A glutamate on an exposed loop, beside a patch of cysteines and alanines, was the most distinctive residue of this site, offering hydrogen bonds next to a largely nonpolar surface. It belonged to a DUF2147 domain-containing protein from Sphingomonadaceae, and the binder was a nanobody of 118 residues. Every structure and outcome described here was computed, and none was measured in an assay.

Target sequence: MRRLAALALLLAATPAAAQGPVAPPDPVFGTWANPKHSIEVRTALCGADLCGAIVAASPQAEQDARDAGIDRLIGIELLRDYRKTGDARWSGTVFVPDMGRSFTSRIVQVSPNLLRISGCILGGLICKSQDWTRV

Starting nanobody sequence: QVQLVESGGGLVQPGGSLRLSCAASGFDIRFSYMNWYRQVPGQGLEWVTSITLSGSTKYADSVKGRFTVSRDNPKSTVSLQMNSLKPEDTGVYYCMAMNIQLSDRYHWGQGTQVTVSS

Residues were numbered sequentially along each chain, without an antibody scheme. In the starting model, the nanobody's first binding loop, CDR1, laid Phe31 against the target's Ile74 and Gly75, and Tyr33 between that patch and the glutamate, Glu77. CDR2 reached Glu77 and two target aspartates, while CDR3 ran past the target's Arg42. Each variant carried mutations in the nanobody and was compared with the incumbent, the best design up to that point.

The first variant changed threonine 52 to asparagine in CDR2 and asparagine 99 to leucine in CDR3, and predicted binding was far weaker. Thr52 had only grazed the target's Cys46, Cys51 and Glu77, and Asn99 its Arg42. The variant could not be placed reliably on the target, and such light contacts did not explain why.

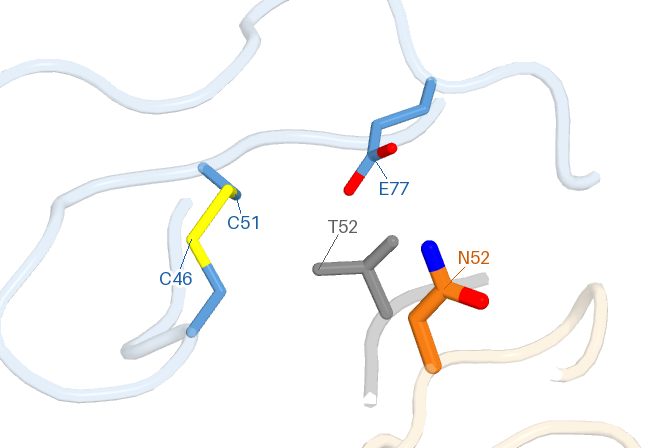
Threonine 52 to asparagine near the target's Cys46, Cys51 and Glu77, with the old side chain gray, the new one orange and target residues blue. These views use one predicted model apiece and draw its polar contacts as dashes; some don't hold up in repeat predictions, and the text doesn't count them.

Tyrosine 33 to phenylalanine in CDR1, with leucine 53 to lysine in CDR2, gave a much poorer predicted binder with no dependable pose. Tyr33 had packed against the target's Ala44, Cys46, Cys51 and Glu77, and hydrogen bonded to Glu77 and the Gly52 backbone. Phenylalanine lacks the hydroxyl for such bonds, while lysine put a charge where Leu53 had covered the target's Gly75. Either could have been responsible.

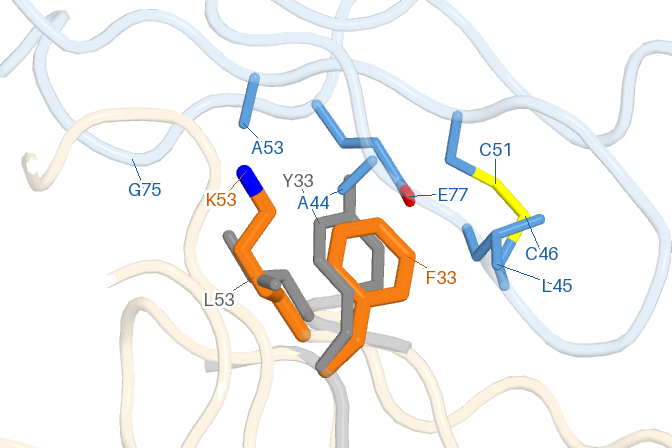
Tyrosine 33 to phenylalanine and leucine 53 to lysine, overlaid on the earlier pose near the target's Ala44, Cys46, Cys51, Gly75 and Glu77.

With serine 50 to aspartate in CDR2 and serine 103 to glycine in CDR3, predicted affinity increased greatly. Ser50 had hydrogen bonded to the backbone of the target's Gly47, whereas Asp50 packed against both Cys46 and Gly47. Ser103 had made no lasting contact, but Gly103 formed a backbone hydrogen bond to the target's Arg42 as the nanobody's Leu102 lost one. Glycine's flexibility may have let the loop settle differently. The target's Glu77 also gained a hydrogen bond from Thr52 and packing from Ser54. Both mutations entered the new incumbent.

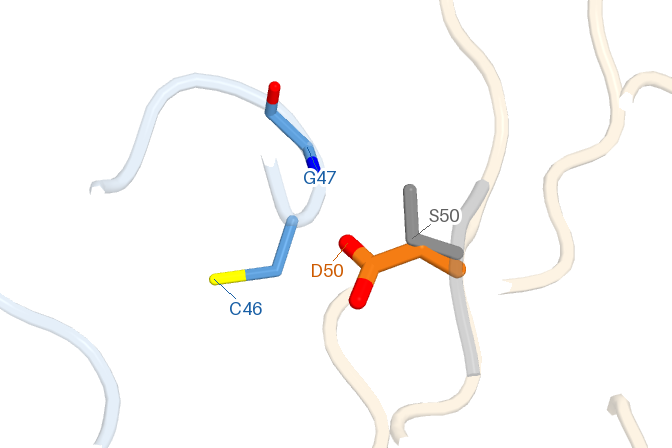
Serine 50 to aspartate beside the target's Cys46 and Gly47.

Returning glycine 103 to serine while changing aspartate 104 to threonine, both in CDR3, was expected to hurt badly. Gly103 had held the backbone bond to the target's Arg42, which Asp104 merely brushed. No reliable complex emerged, possibly because serine restricted the loop's shape.

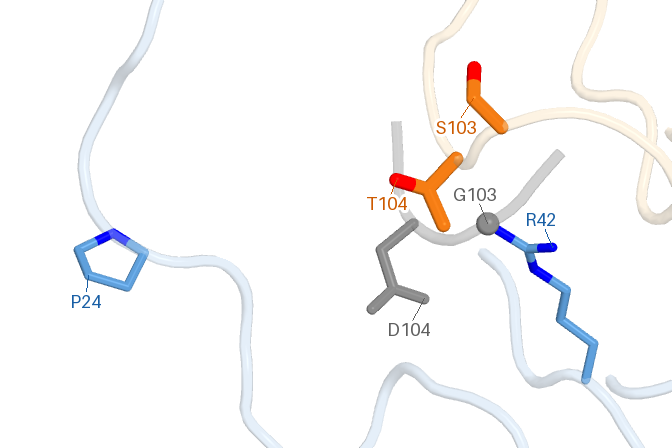
Glycine 103 to serine and aspartate 104 to threonine near the target's Pro24 and Arg42.

Another variant combined threonine 52 to asparagine, isoleucine 100 to methionine and aspartate 104 to glutamate, and predicted affinity decreased sharply. Its placement was uncertain. Thr52 had been bonding to the target's Glu77, and Ile100 in CDR3 had packed on the target's Arg42, Ala53 and Val55 while its backbone bonded to Arg42. Flexible methionine may have fitted that strand surface less well than branched isoleucine, although asparagine at 52 had now accompanied two losses.

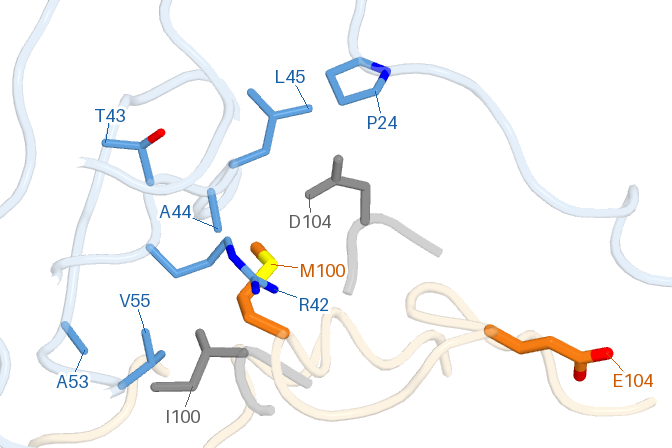
Isoleucine 100 to methionine and aspartate 104 to glutamate, overlaid on the earlier pose near the target's Arg42, Ala53 and Val55.

Aspartate 50 to phenylalanine and leucine 53 to threonine, both in CDR2, made predicted binding much weaker and left the pose unresolved. Asp50 had sat against the target's Cys46 and Gly47, where an aromatic ring may have been too bulky. Leu53 had only skimmed the target's Ala53, Gly75 and Glu77, but its replacement could not be cleared of blame.

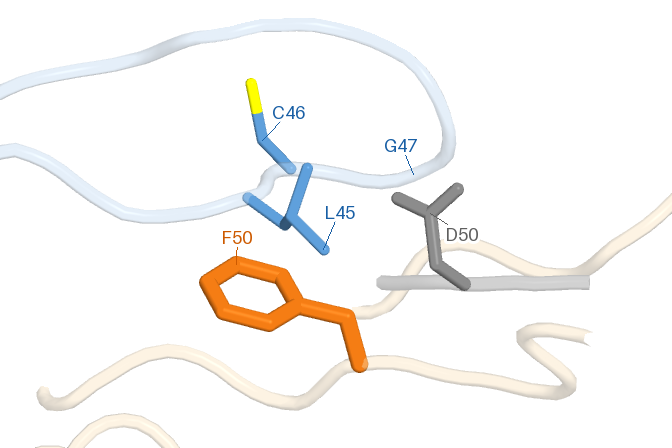
Aspartate 50 to phenylalanine beside the target's Leu45, Cys46 and Gly47.

In CDR3, aspartate 104 to leucine with tyrosine 106 to valine produced a far poorer predicted binder. The original residues had lain at the fringe of the target's Arg42 and Leu45, respectively, and the variant had no trustworthy pose. Those marginal contacts did not account for so large a loss.

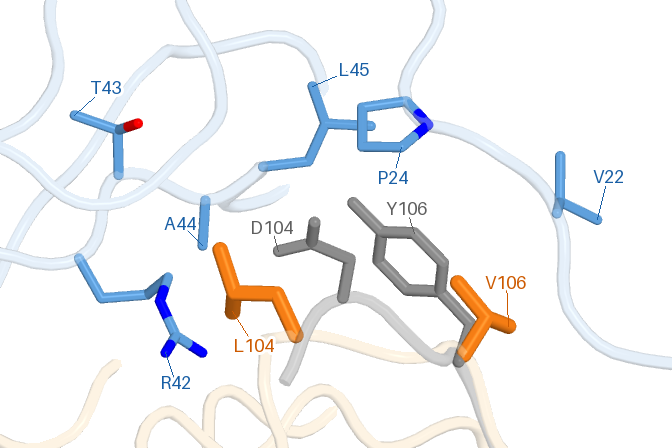
Aspartate 104 to leucine and tyrosine 106 to valine, overlaid on the earlier pose near the target's Pro24, Arg42 and Leu45.

Predicted affinity decreased steeply when serine 54 to aspartate in CDR2 was joined by glycine 103 to aspartate and aspartate 104 to methionine. Ser54 had packed against and hydrogen bonded to the target's Glu77, so aspartate there would have brought two negative charges together. The variant also gave up the glycine that bonded to the target's Arg42. Without a credible pose, these explanations remained inferences.

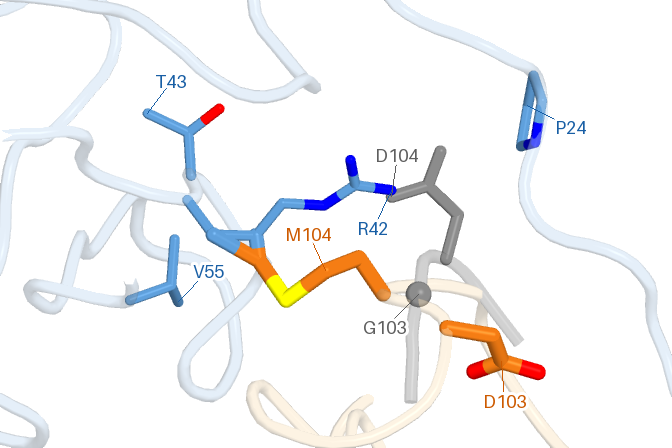
Glycine 103 to aspartate and aspartate 104 to methionine near the target's Pro24, Arg42 and Val55.

Tyrosine 33 to valine, paired with serine 54 to threonine, was expected to hurt considerably, and no binding position could be assigned with confidence. Valine was probably too short to replace the ring over the target's Ala44, Cys46 and Cys51, and its side chain could not hydrogen bond to Glu77. Threonine kept the hydroxyl of Ser54 but added a methyl that may have crowded the same glutamate.

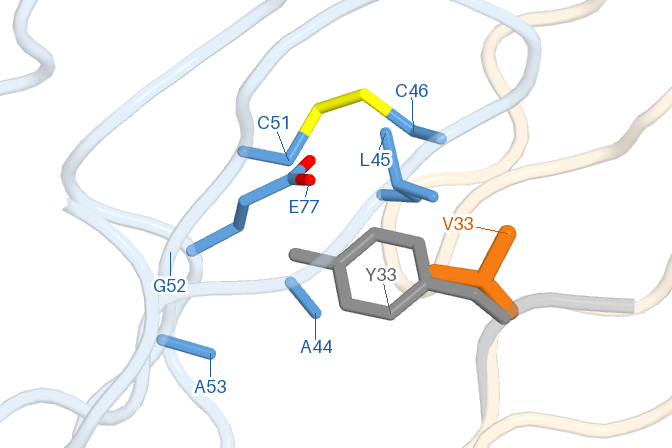
Tyrosine 33 to valine, overlaid on the earlier pose near the target's Ala44, Cys46, Cys51 and Glu77.

Methionine 98 to glutamine and glutamine 101 to leucine, both in CDR3, gave a better predicted binder. Gln98 kept methionine's packing on the target's Ala44 and added a hydrogen bond to the Leu45 backbone, as suits an amide of similar length. Gln101 had scarcely reached the target's Ile74, whereas nonpolar Leu101 packed on both Ile74 and Val55. Elsewhere, the nanobody's Phe31 gained packing on Arg72 and its Leu53 on Glu77. Tyr33 lost its bond to the target's Gly52, Thr52 its bond to Glu77, and Asp50 its packing on Gly47. The pair was carried forward, with the credit undivided.

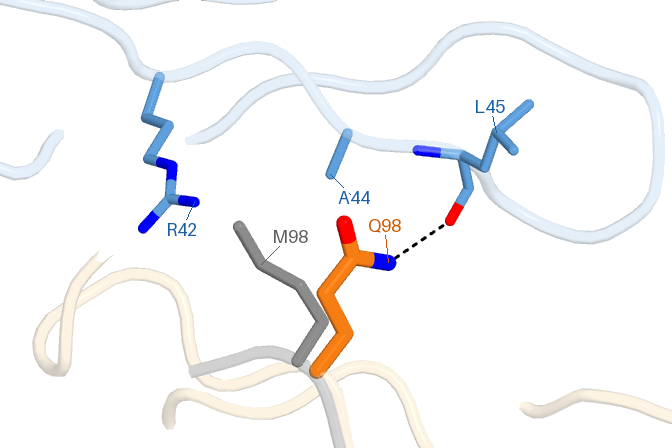
Methionine 98 to glutamine beside the target's Arg42, Ala44 and Leu45.

A variant with aspartate 50 to serine, glycine 103 to serine and tyrosine 106 to proline showed far weaker predicted binding. Ser50 preserved the aspartate's packing on the target's Cys46 and its bond to the Gly47 backbone. Position 103 grazed the target's Arg42 before and after, and Pro106 lost only a faint touch on the target's Ala23. The nanobody's Phe31 and Leu53 did lose packing on Ile74 and Glu77, respectively. The mutated residues' contacts explained little, so altered CDR3 shape was a plausible cause.

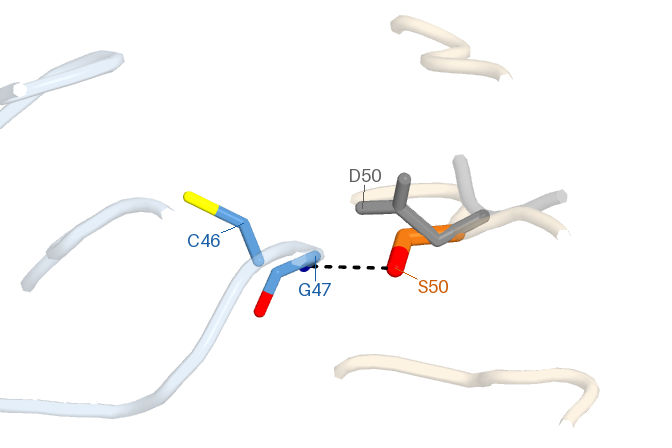
Aspartate 50 to serine beside the target's Cys46 and Gly47.

Changing arginine 30 to leucine in CDR1, glycine 103 to leucine and tyrosine 106 to isoleucine decreased predicted affinity. Leu30 removed a positive charge near the target's Arg72, which should have eased repulsion, but it made little contact itself. Positions 103 and 106 lost their light touches on the target's Arg42 and Ala23, and the nanobody's Leu53 stopped packing on Gly75. Any electrostatic benefit was apparently outweighed.

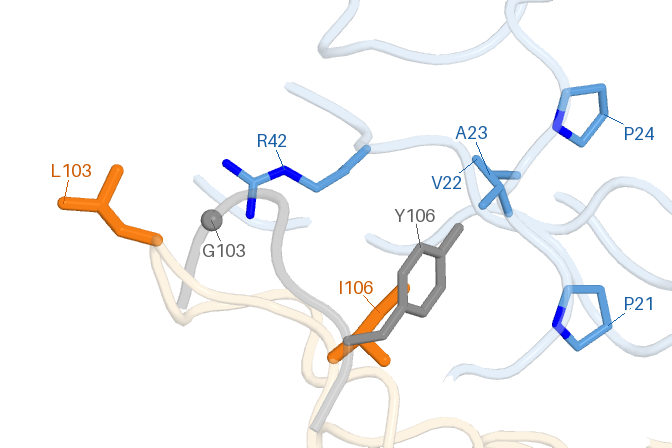
Glycine 103 to leucine and tyrosine 106 to isoleucine near the target's Pro21, Ala23 and Arg42.

Aspartate 28 to glutamate in CDR1, with aspartate 104 to threonine, left predicted binding essentially unchanged, and the incumbent stayed. Neither position held a steady contact before or after. The nanobody's Tyr106 gained packing on the target's Pro21, while its Phe31 lost packing on Arg72. This tolerance of Thr104 suggested that serine at 103 had driven the earlier loss when the two were paired, though the background had since changed.

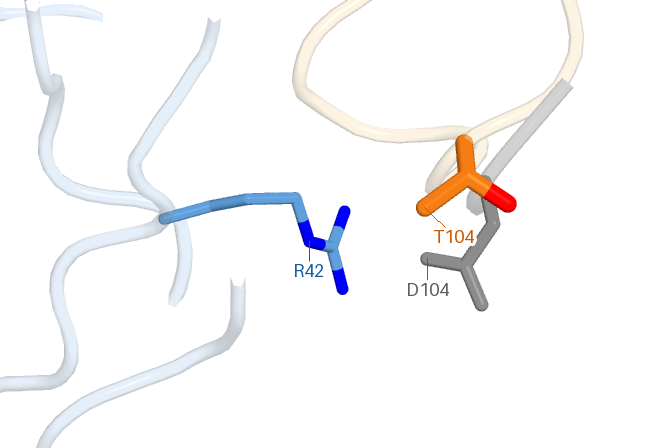
Aspartate 104 to threonine near the target's Arg42.

Serine 32 to alanine in CDR1, asparagine 99 to aspartate and aspartate 104 to threonine were together expected to help. Position 32 stayed out of contact, Asp99 lost a slight touch on the target's Arg42, and Thr104 gained one. The clearer changes were indirect. Thr52 regained its bond to the target's Glu77, Ile100 packed on Arg42, and the Leu101 backbone bonded to Arg42. In exchange, Ile100 left the target's Ala53, and Leu101 left Val55 and Ile74. CDR3 seemed to have shifted toward the arginine, and all three mutations joined the incumbent.

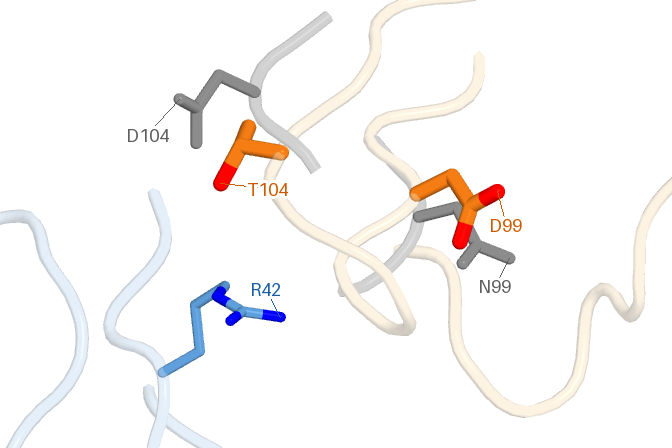
Asparagine 99 to aspartate and aspartate 104 to threonine near the target's Arg42.

Arginine 30 to glutamate and tyrosine 33 to arginine, both in CDR1, yielded a much poorer predicted binder with no settled pose. On charge alone, both looked attractive, since Glu30 could have paired with the target's Arg72 and Arg33 with its Glu77. However, arginine probably could not reproduce the ring's packing over the target's Ala44, Cys46 and Cys51.

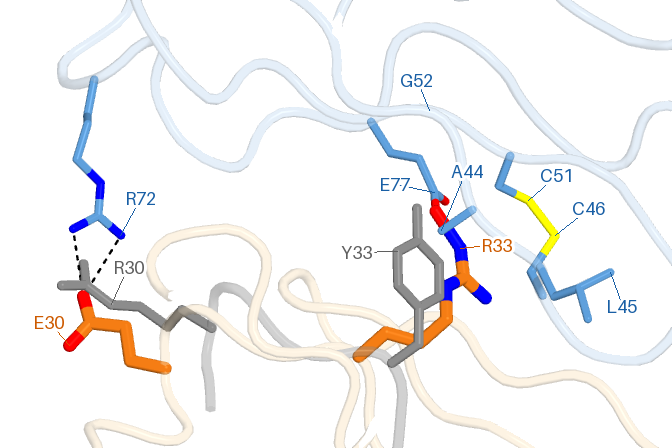
Arginine 30 to glutamate and tyrosine 33 to arginine near the target's Cys46, Cys51, Arg72 and Glu77.

When tyrosine 33 to arginine was combined with leucine 102 to aspartate in CDR3, predicted affinity decreased heavily and the pose was again unreliable. Leu102 had made only glancing contact with the target's Arg42. The mutation shared with the previous variant was the likelier cause, as it removed the tyrosine's packing and its hydroxyl bond to the target's Glu77.

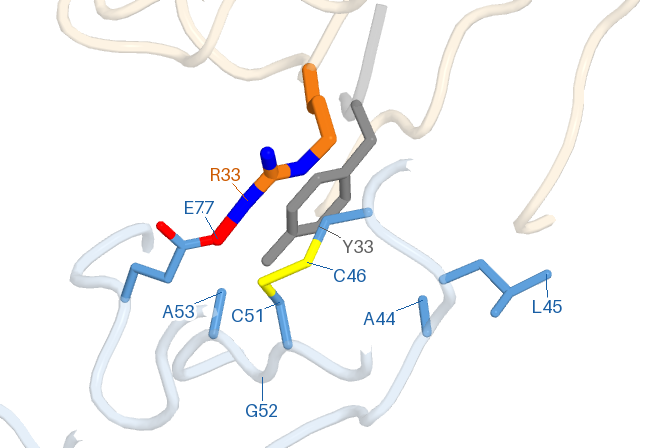
Tyrosine 33 to arginine near the target's Ala44, Cys46, Cys51 and Glu77.

Serine 54 to arginine and lysine 58 to leucine in CDR2, with isoleucine 100 to glutamate, made predicted binding far weaker. Ser54 had gripped the target's Glu77 through both backbone and side chain. Lys58 had formed salt bridges with the target's Asp49 and Asp81 and bonded to the Cys46 backbone, none of which a leucine side chain could do. Glu100 placed a charge where isoleucine had packed on the target's Val55 and Arg42. No convincing pose remained to apportion the damage.

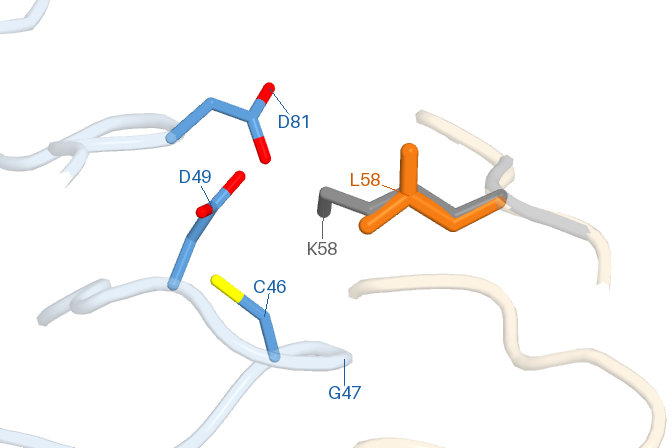
Lysine 58 to leucine, overlaid on the earlier pose near the target's Cys46, Gly47, Asp49 and Asp81.

The best design overall was the incumbent carrying Ala32, Asp50, Gln98, Asp99, Leu101, Gly103 and Thr104. It was a far better predicted binder than the start, and its interface was modelled with confidence.

Final nanobody sequence: QVQLVESGGGLVQPGGSLRLSCAASGFDIRFAYMNWYRQVPGQGLEWVTDITLSGSTKYADSVKGRFTVSRDNPKSTVSLQMNSLKPEDTGVYYCMAQDILLGTRYHWGQGTQVTVSS

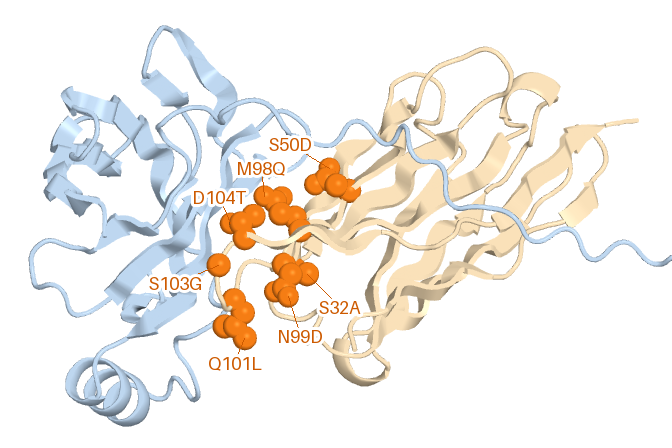
The whole final complex, with the target pale blue, the nanobody pale orange and side chains that differ from the start as orange spheres.

The predictions favored a nanobody with tyrosine at 33, its ring covering the target's Ala44, Cys46 and Cys51 and its hydroxyl reaching Glu77. They favored small hydroxyl side chains at 52 and 54 for that glutamate, and lysine at 58 for the target's Asp49 and Asp81. Compact Asp50 and the amide of Gln98 suited the target's backbone at Gly47 and Leu45. Nonpolar Phe31 and Leu53 covered the target's loop around Gly75, and Ile100 covered its Val55, while the backbones of nanobody residues 100 and 101 bonded to the target's Arg42.

Glycine was preferred at 103, apparently for loop shape, and position 104 tolerated aspartate or threonine. The predictions argued against replacing Tyr33, Ser54 or Gly103, placing asparagine at 52 or a large ring at 50, and trading established packing for a hopeful charge pair. Because mutations always came in groups, each of these preferences remained an inference.